The target was an S24 family peptidase from Thalassobaculum sp., possibly a single domain of it.

Target sequence: MTGSALAIARIEDLSRGRLLPVSTDGMEPTLHERGYAVVAPCDRVSSDGVYVLLHQGATIYRRCQLRVDGQIRLTLDNVAYRGAADCDMPTDEANAMVLGRVVGVCNAI

Starting antibody Fv, numbered sequentially along each chain: VH: EVKLEESGGGLVQPGGSMKLSCVASGFTSIVSSINWVRQSPEKGLEWVAEIITWKLLDVTYYAESVKGRFTISSDKSKRSVYLQMNNLRAEDTGIYFCSLIEDFNMYWGQGTLVTVSS VL: QAVVTQESALTTSPGETVTLTCRSSTGAITIFRSANWVQEKPDHLFTGLIGGTSNRVPGVPARFSGSLIGDKAALTITGAQTDDEAIYFCALYYSRSIVFGGGTKLTVL

Modelled complex:
């Protein structure tokens, strides 16, 4: 599995996605600071994955995990922040902030 | 520089309708969060509605006190956001501000007065 | 329903440091339940000062700073000036809505 096959699949996914900048290192190495995320708009966390949340007009990236107790766990992928930003919240509160799901990454060359 | 200019306020009778406008410029974010906030002596500052625009997607949110009566909308070609207010009540009286929030930064217009009085 | 509580009035003198506080009935202020500070001058001239609890809005003088003190959001004016006399509102972002405090009237004598 090389960049060719992955690039083709991601290009087809990109046809429905929108680019948003990544401005922090909280999701390294999954999302690179000063890179871009390809975001498919949605209004809820429907599956485990990386989501963009909108809070005070700022885009905030988190890994969201559906819990069996009706909560959503939000975490950062960067191990430097392990545990420090972990947050559990009610599903309705998290979904109120959801702008979309991250479906791809674009880096500057 | 972000600039916001409201218009469309005035005197209206209870049960009437009014449409407010906000012309917004000088912001650069791909995702725009534009809000209506009103001020009255009785209730102070009260958030009314939000529109989030992201290319072909507009998402709207309303305070419970105005749901079903007010509609927020946008016209990107005119850089404008609107608040259609129907079935107005005396408690809707106040100064209505357009506010843009971009990367935690909240910007305000000058306000437009709405008076609901018989 | 969240309630945001602020001091009703404070008095300071030019050159002094003054701190305004803001507390939410919903508990701790976090990244996803964050505070804004807004200044009102006559006649109904509103200016955003601080967003996301500690982020200064561009163009706002450096003497304005935002922080957390315990469970309260705080606005500190270091070296108050006579034209800082105004009403200062705290706004809490919560579940896609904004809840404003009653405002603090700051007098600078």
């Amino acid at each position: 599995m090389t960049g060719s096959a992955l690039a083709i699949a991601r290009i087809e996914d990109l046809s429905r996605g929108r680019l948003l900048p990544v401005s922090t290192d909280g999701m390294e190495p999954t999302l690179h600071e000063r890179g871009y995320a390809v975001v498919a708009p949605c209004d809820r966390v429907s599956s485990d994955g990386v989501y963009v949340l909108l809070h005070q007009g700022a885009t905030i990236y988190r890994r969201c995990q559906l819990r069996v107790d009706g909560q959503i766990r939000l975490t950062l992928d960067n191990v430097a922040y392990r545990g420090a930003a972990d947050c559990d919240m009610p599903t309705d509160e998290a979904n109120a902030m959801v702008l979309g799901r991250v479906v791809g990454v674009c880096n500057a060359i | 520089e972000v600039k916001l200019e409201e218009s469309g306020g005035g005197l209206v009778q209870p049960g009437g309708s009014m449409k407010l406008s906000c012309v917004a410029s000088g912001f650069t974010s791909i995702v725009s969060s534009i809000n209506w906030v009103r001020q009255s002596p009785e209730k102070g500052l009260e958030w009314v509605a939000e529109i989030i625009t992201w290319k072909l997607l507009d998402v709207t949110y309303y305070a419970e006190s105005v749901k079903g009566r007010f509609t927020i909308s946008s016209d990107k070609s005119k850089r404008s956001v609107y608040l259609q207010m129907n079935n107005l009540r005396a408690e809707d009286t106040g100064i209505y501000f357009c506010s843009l929030i971009e990367d935690f930064n909240m910007y305000w217009g000058q306000g437009t007065l709405v008076t609901v009085s018989s | 329903q969240a309630v945001v509580t602020q001091e009703s009035a404070l008095t300071t003198s030019p050159g002094e440091t003054v701190t305004l506080t803001c507390r939410s009935s919903t508990g701790a202020i976090t990244i996803f339940r964050s505070a804004n500070w807004v200044q009102e001058k006559p006649d109904h001239l509103f200016t955003g000062l601080i967003g996301g609890t500690s982020n200064r809005v561009p163009g706002v003088p450096a003497r304005f700073s935002g922080s957390l003190i315990g469970d309260k959001a705080a606005l500190t004016i270091t070296g108050a000036q006579t034209d800082d006399e105004a009403i200062y509102f705290c706004a809490l972002y919560y579940s896609r809505s904004i809840v404003f405090g009653g405002g603090t009237k700051l007098t600078v004598l």

All structures and outcomes described here were computed, and none was measured in an experiment.

The first variant combined heavy-chain F104Y with light-chain Y94V, and predicted affinity stayed about the same. F104, in CDR-H3, lay against target Q56 and A58 and made a main-chain hydrogen bond with Q56. Tyrosine kept all of this and added packing and a hydrogen bond with target H55, while position 94, in CDR-L3, had no stable contact as either residue. Elsewhere, heavy-chain V31 reached target T59, but light-chain F32 lost target L53 and R62, so gains and losses may have cancelled. The starting design remained the baseline.

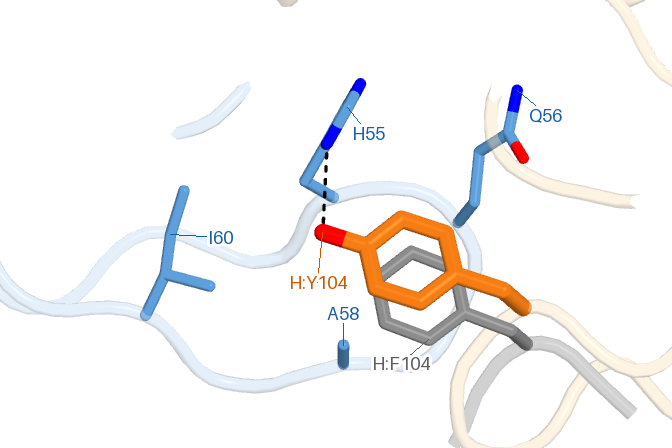
Heavy-chain F104Y beside target H55, Q56, A58 and I60, with the old side chain gray, the new one orange and target residues blue. Each close-up shows one of several predicted models, with close polar atoms joined by dashes; the text counts only contacts that most of the models share.

Heavy-chain F104L with light-chain S34T made no real difference to predicted binding and was set aside. Leucine reproduced the phenylalanine's contacts, suggesting that an aromatic ring was dispensable there. S34, in CDR-L1, hydrogen-bonded to target H55 and Q56, and threonine kept the hydroxyl and those side-chain bonds. It added packing against H55 but lost a backbone bond to Q56. Light-chain I31 also gave up its backbone bond to H55, and F32 its contact with target L53.

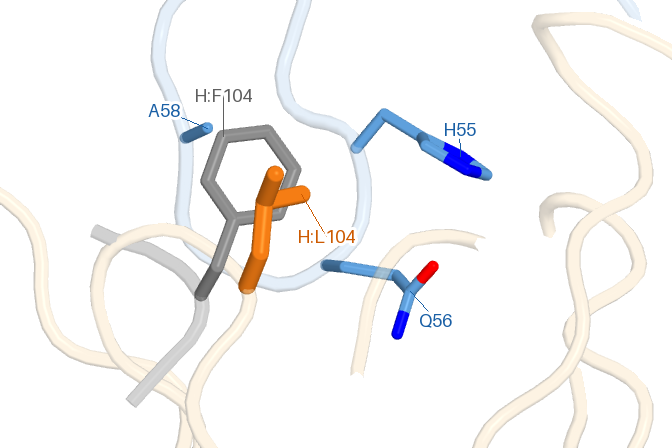
Heavy-chain F104L with target H55, Q56 and A58.

Pairing heavy-chain V31M with light-chain S34N was predicted to impair binding severely. V31, in CDR-H1, sat on the hydrophobic target residues L54 and L99, and the longer methionine traded L54 for T59. Asparagine at 34 still bonded to target H55 but only rested against Q56. New hydrogen bonds from heavy-chain Y61 and light-chain S95 to the target backbone evidently did not compensate. Either swap could have been responsible, and both were dropped.

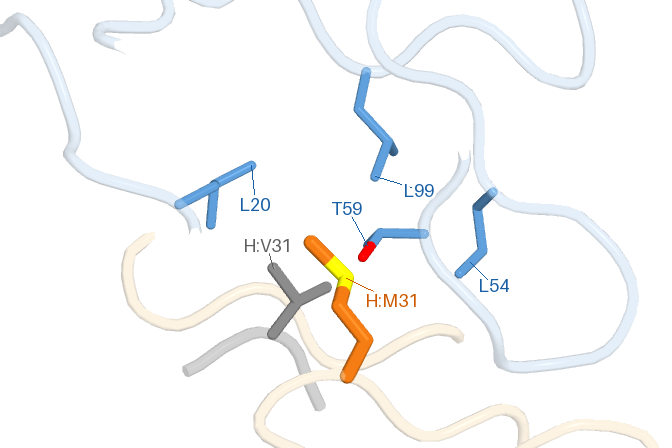
Heavy-chain V31M among target L20, L54, T59 and L99.

Light-chain I31E, on its own, was expected to help. This CDR-L1 isoleucine had packed against target I60, and glutamate gave that up while keeping the backbone hydrogen bond to H55. Those contacts did not explain the gain. Target R62 was nearby, however, and E31 formed a salt bridge with it in a later model, so a favorable charge pairing was a plausible reason. This variant became the baseline.

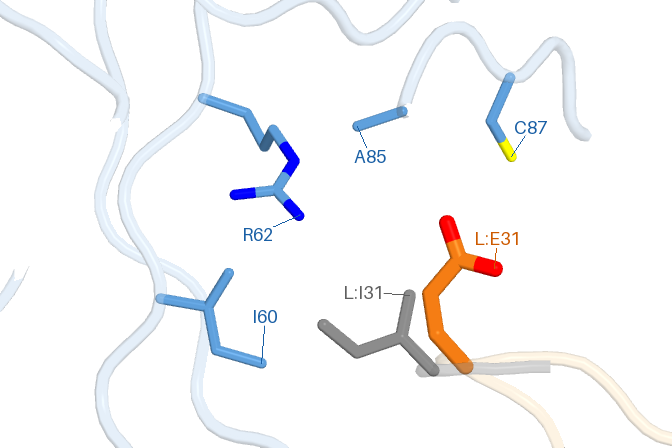
Light-chain I31E near target I60, R62, A85 and C87.

With heavy-chain L57F, predicted affinity hardly moved. Leucine and phenylalanine at this CDR-H2 position both rested on target P41, and the larger ring found no additional partner. Leucine stayed.

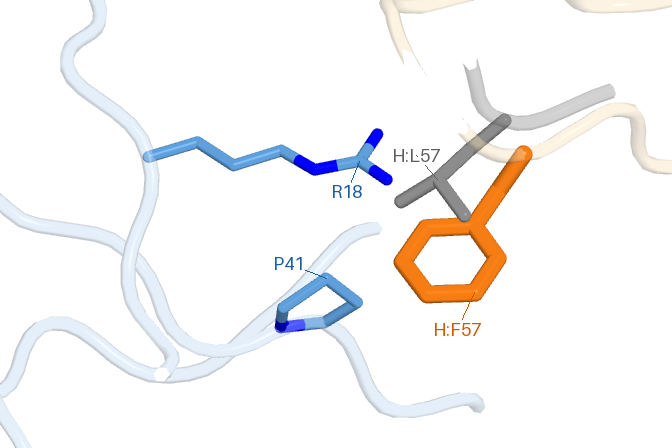
Heavy-chain L57F with target R18 and P41.

Light-chain F32L lowered predicted affinity. In the baseline, this CDR-L1 ring lay among target L53, H55, I60, R62, M89 and M97, a largely hydrophobic pocket. Leucine held on to H55, I60 and M89 but no longer reached the rest. The pocket seemed to need the bulk and breadth of the ring as well as its hydrophobicity, and F32 was retained.

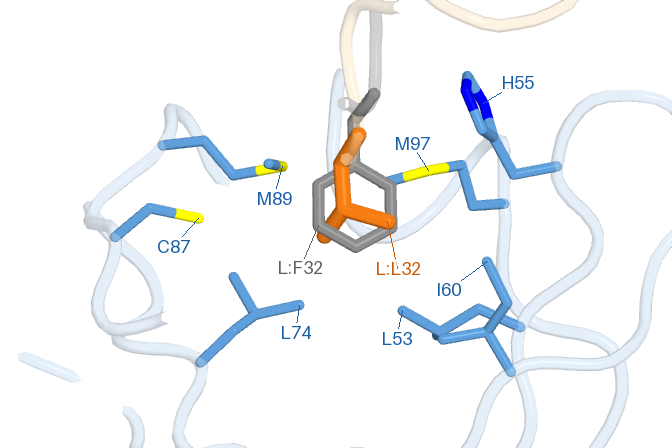
Light-chain F32L among target L53, H55, I60, L74, C87, M89 and M97.

The single swap light-chain S34H was expected to hurt badly. Serine's hydrogen bonds to target H55 and Q56 gave way to simple packing, and neighboring light-chain N36 lost its own bond to Q56. Light-chain F32 also shifted, leaving target L53 and touching C87. The imidazole was probably too large for this spot and disturbed the contacts around it, which made asparagine a reasonable suspect in the earlier pair. The baseline kept its serine.

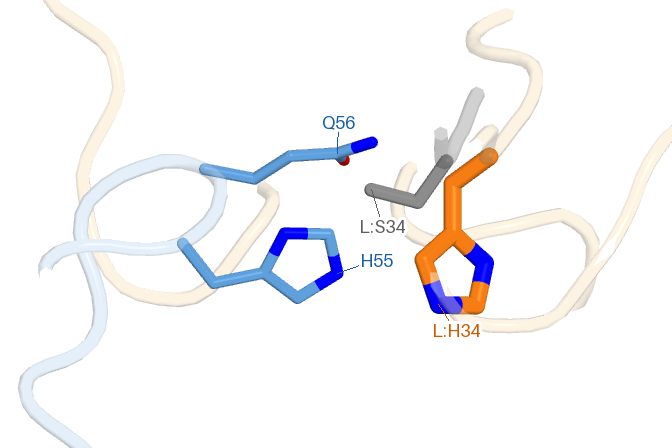
Light-chain S34H against target H55 and Q56.

Heavy-chain L57M and E102S together left predicted binding essentially unchanged and were not kept. Methionine sat on target P41 just as leucine and phenylalanine had, so that contact appeared tolerant of different hydrophobic shapes. Position 102, in CDR-H3, only grazed target Q56 and G57 with or without its charge.

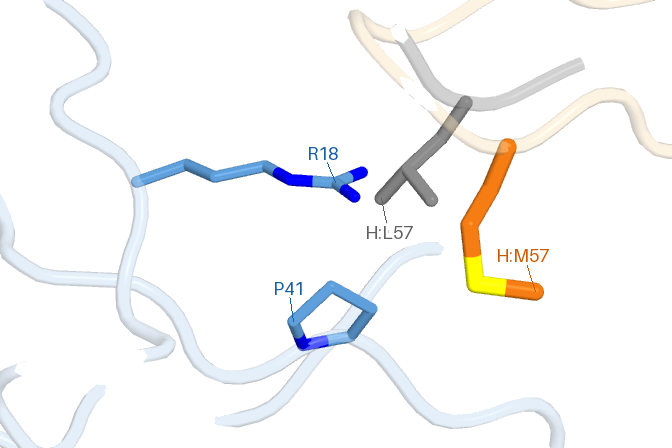
Heavy-chain L57M with target R18 and P41.

Heavy-chain S33T with light-chain N36S was predicted neither to help nor to hurt. Position 33, in CDR-H1, merely brushed target G57 as serine, and L54 as well as threonine. Shortening N36 removed its hydrogen bond to target Q56 at no evident net cost, perhaps because other residues still held that glutamine. The baseline did not change.

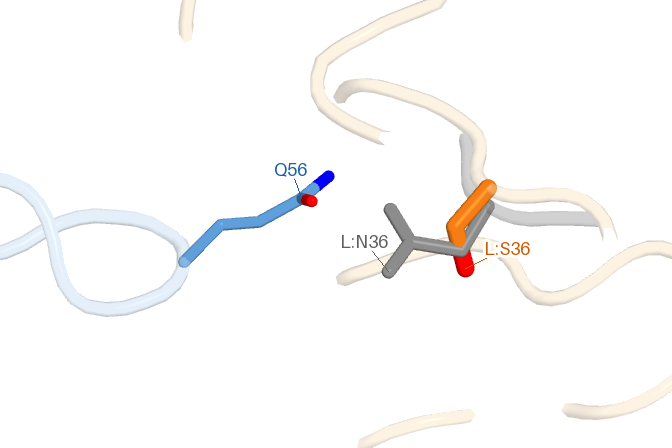
Light-chain N36S next to target Q56.

Predicted affinity rose with heavy-chain I101A and light-chain S95L. Alanine at 101, in CDR-H3, still packed against target Q56. S95, in CDR-L3, had hardly reached the target helix at E93 and A96, whereas leucine lay against D92 and E93, presumably on their nonpolar carbons. Light-chain Y94 now met E93 too, while light-chain F32 picked up target C87 and heavy-chain V31 picked up T59. Better coverage of the helix was an attractive explanation, although neither swap was tested alone. Both entered the baseline.

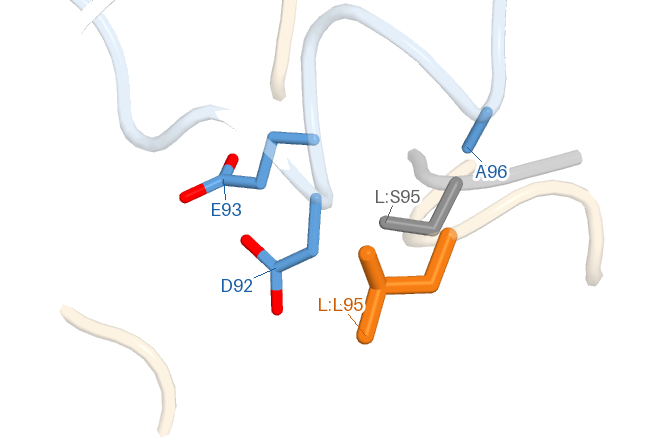
Light-chain S95L beside target D92, E93 and A96.

Light-chain G51R with G52N was predicted to impair binding. Framework G51 had just skimmed target Q56, and G52, in CDR-L2, made a backbone hydrogen bond to it. Neither replacement kept a stable target contact. Light-chain S34 also lost its backbone bond to Q56, and the recent contacts with target T59 and C87 disappeared. The glycines probably allowed a close approach to Q56 that one or both side chains prevented, and they stayed in place.

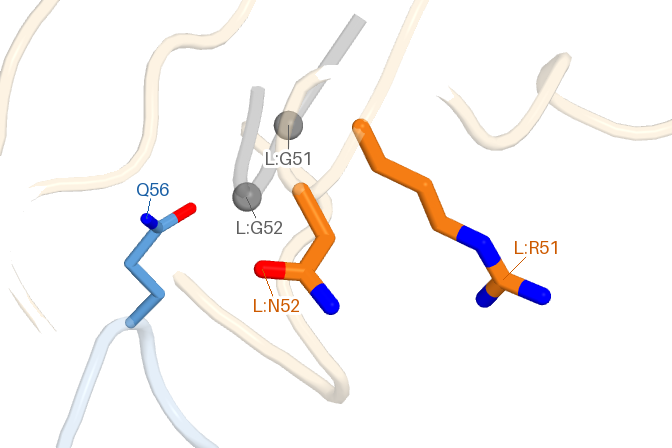
Light-chain G51R and G52N with target Q56.

Heavy-chain K55G and L56E, adjacent in CDR-H2, were predicted to improve binding. K55 had packed on target G17, and L56 had no lasting contact. The new residues only grazed target R18, but heavy-chain W54 regained a backbone hydrogen bond to R18 seen in the starting design, while the T59 and C87 contacts lapsed. Glycine may have let the loop settle, and exchanging a positive charge for a negative one may have suited the nearby arginine, though no salt bridge appeared. The pair was carried forward.

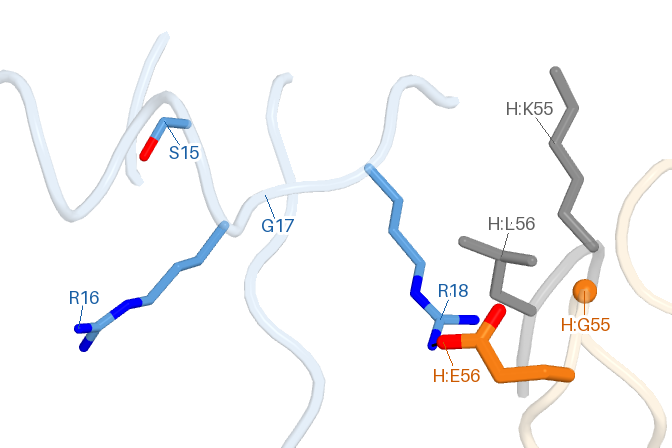
Heavy-chain K55G and L56E near target S15, R16, G17 and R18.

Against this new baseline, heavy-chain E56Y with light-chain N36K gave lower predicted affinity. Tyrosine packed on target R18 but removed the negative charge near it. Lysine replaced the hydrogen bond from N36 to target Q56 with packing alone. Since serine had lost that bond without apparent harm, any penalty at 36 more likely came from lysine's length or charge. The two effects could not be separated, and neither swap was adopted.

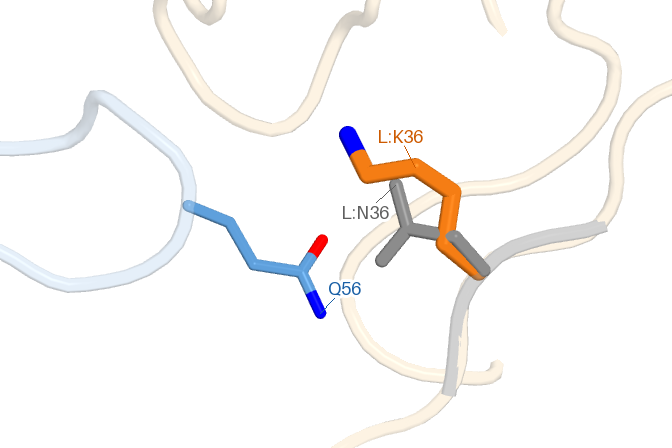
Light-chain N36K next to target Q56.

Combining heavy-chain D103A with light-chain N36S had little effect on predicted affinity. D103, in CDR-H3, bonded to target G57 through main-chain atoms on both sides, so alanine could do the same. Serine at 36 again gave up the bond to target Q56 with no clear loss. The baseline stood.

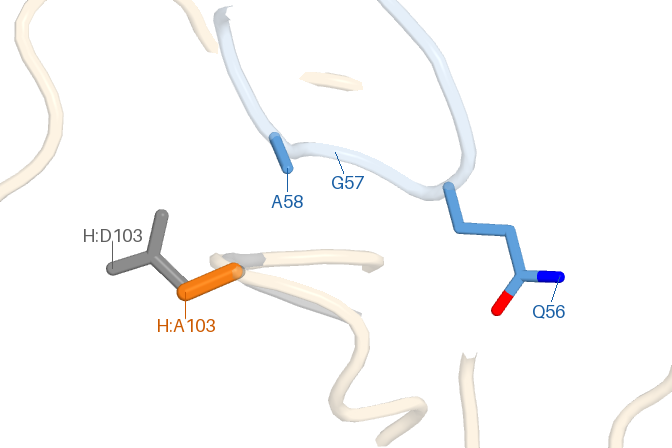
Heavy-chain D103A alongside target Q56, G57 and A58.

Heavy-chain A101V was also about neutral for predicted binding, and alanine stayed. Valine packed against target Q56 as alanine and isoleucine had. This indifference to size hinted that light-chain S95L had supplied more of the earlier gain, without proving it.

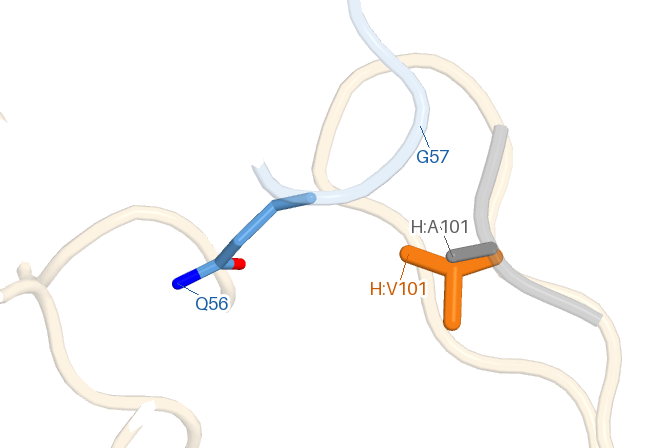
Heavy-chain A101V with target Q56 and G57.

After light-chain R96K, predicted affinity was much as before. This CDR-L3 arginine packed on target A96 and hydrogen-bonded to its backbone, and lysine kept only the packing. A long, positively charged side chain seemed sufficient without that bond, but the baseline retained arginine.

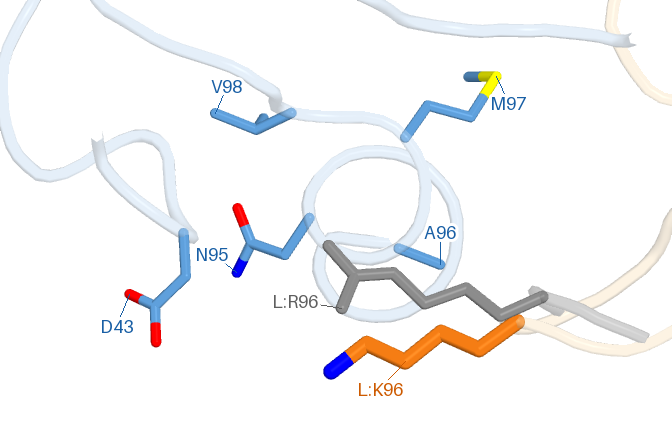
Light-chain R96K near target D43, N95, A96, M97 and V98.

Heavy-chain I52V with light-chain S34A left predicted binding about level and was not adopted. Valine, in CDR-H2, still packed on target L54, and heavy-chain V31 touched T59 again. Alanine at 34 lost the side-chain hydrogen bonds to target H55 and Q56 but kept the backbone bond to Q56. Serine, threonine and alanine had thus all been tolerated there, while the asparagine and histidine variants fared far worse, suggesting that small size mattered more than the hydroxyl.

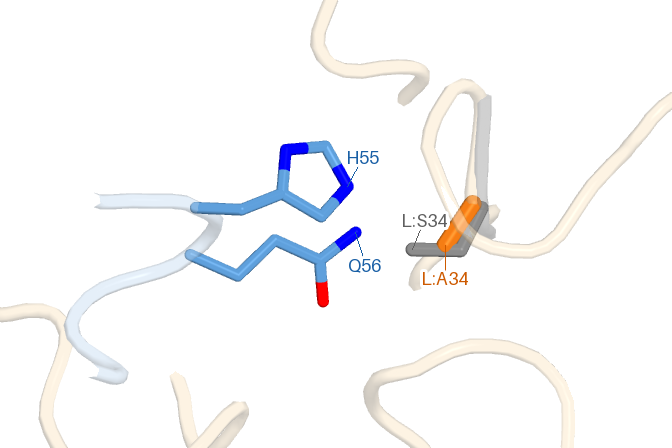
Light-chain S34A against target H55 and Q56.

The best design was therefore the baseline carrying heavy-chain K55G, L56E and I101A with light-chain I31E and S95L. Its predicted binding was far better than that of the starting design, and its interface was modelled with confidence.

Final sequence: VH: EVKLEESGGGLVQPGGSMKLSCVASGFTSIVSSINWVRQSPEKGLEWVAEIITWGELDVTYYAESVKGRFTISSDKSKRSVYLQMNNLRAEDTGIYFCSLAEDFNMYWGQGTLVTVSS VL: QAVVTQESALTTSPGETVTLTCRSSTGAITEFRSANWVQEKPDHLFTGLIGGTSNRVPGVPARFSGSLIGDKAALTITGAQTDDEAIYFCALYYLRSIVFGGGTKLTVL

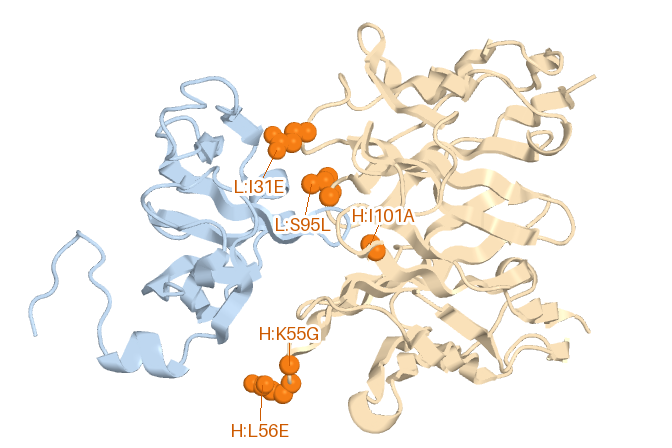
The whole final complex, with the target pale blue, the binder pale orange and side chains that differ from the start as orange spheres.

Overall, the predictions favored a close fit around target H55, Q56 and G57. Much of it came from backbone hydrogen bonds made by heavy-chain 103 and 104 and light-chain 34 and 52, with a small residue at light-chain 34 and glycines at 51 and 52. On either side lay hydrophobic patches. Light-chain 32 did better with an aromatic ring among target L53, I60, M89 and M97, while heavy-chain I30, V31, I52 and W54 covered target L20, V39, L54 and L99, although I30 and W54 were never varied.

Around the edge, the predictions favored glutamate at light-chain 31 near target R62 and, as part of paired swaps, leucine at light-chain 95 on the D92–E93 helix and glycine and glutamate at heavy-chain 55 and 56 near R18. Light-chain R33, also untested, formed a salt bridge with target E93. Heavy-chain 57, 101 and 104 accepted several largely hydrophobic side chains. The changes to avoid, on these predictions, were shrinking light-chain F32 and crowding target H55 and Q56 with larger side chains at light-chain 34, the 51–52 pair and possibly 36.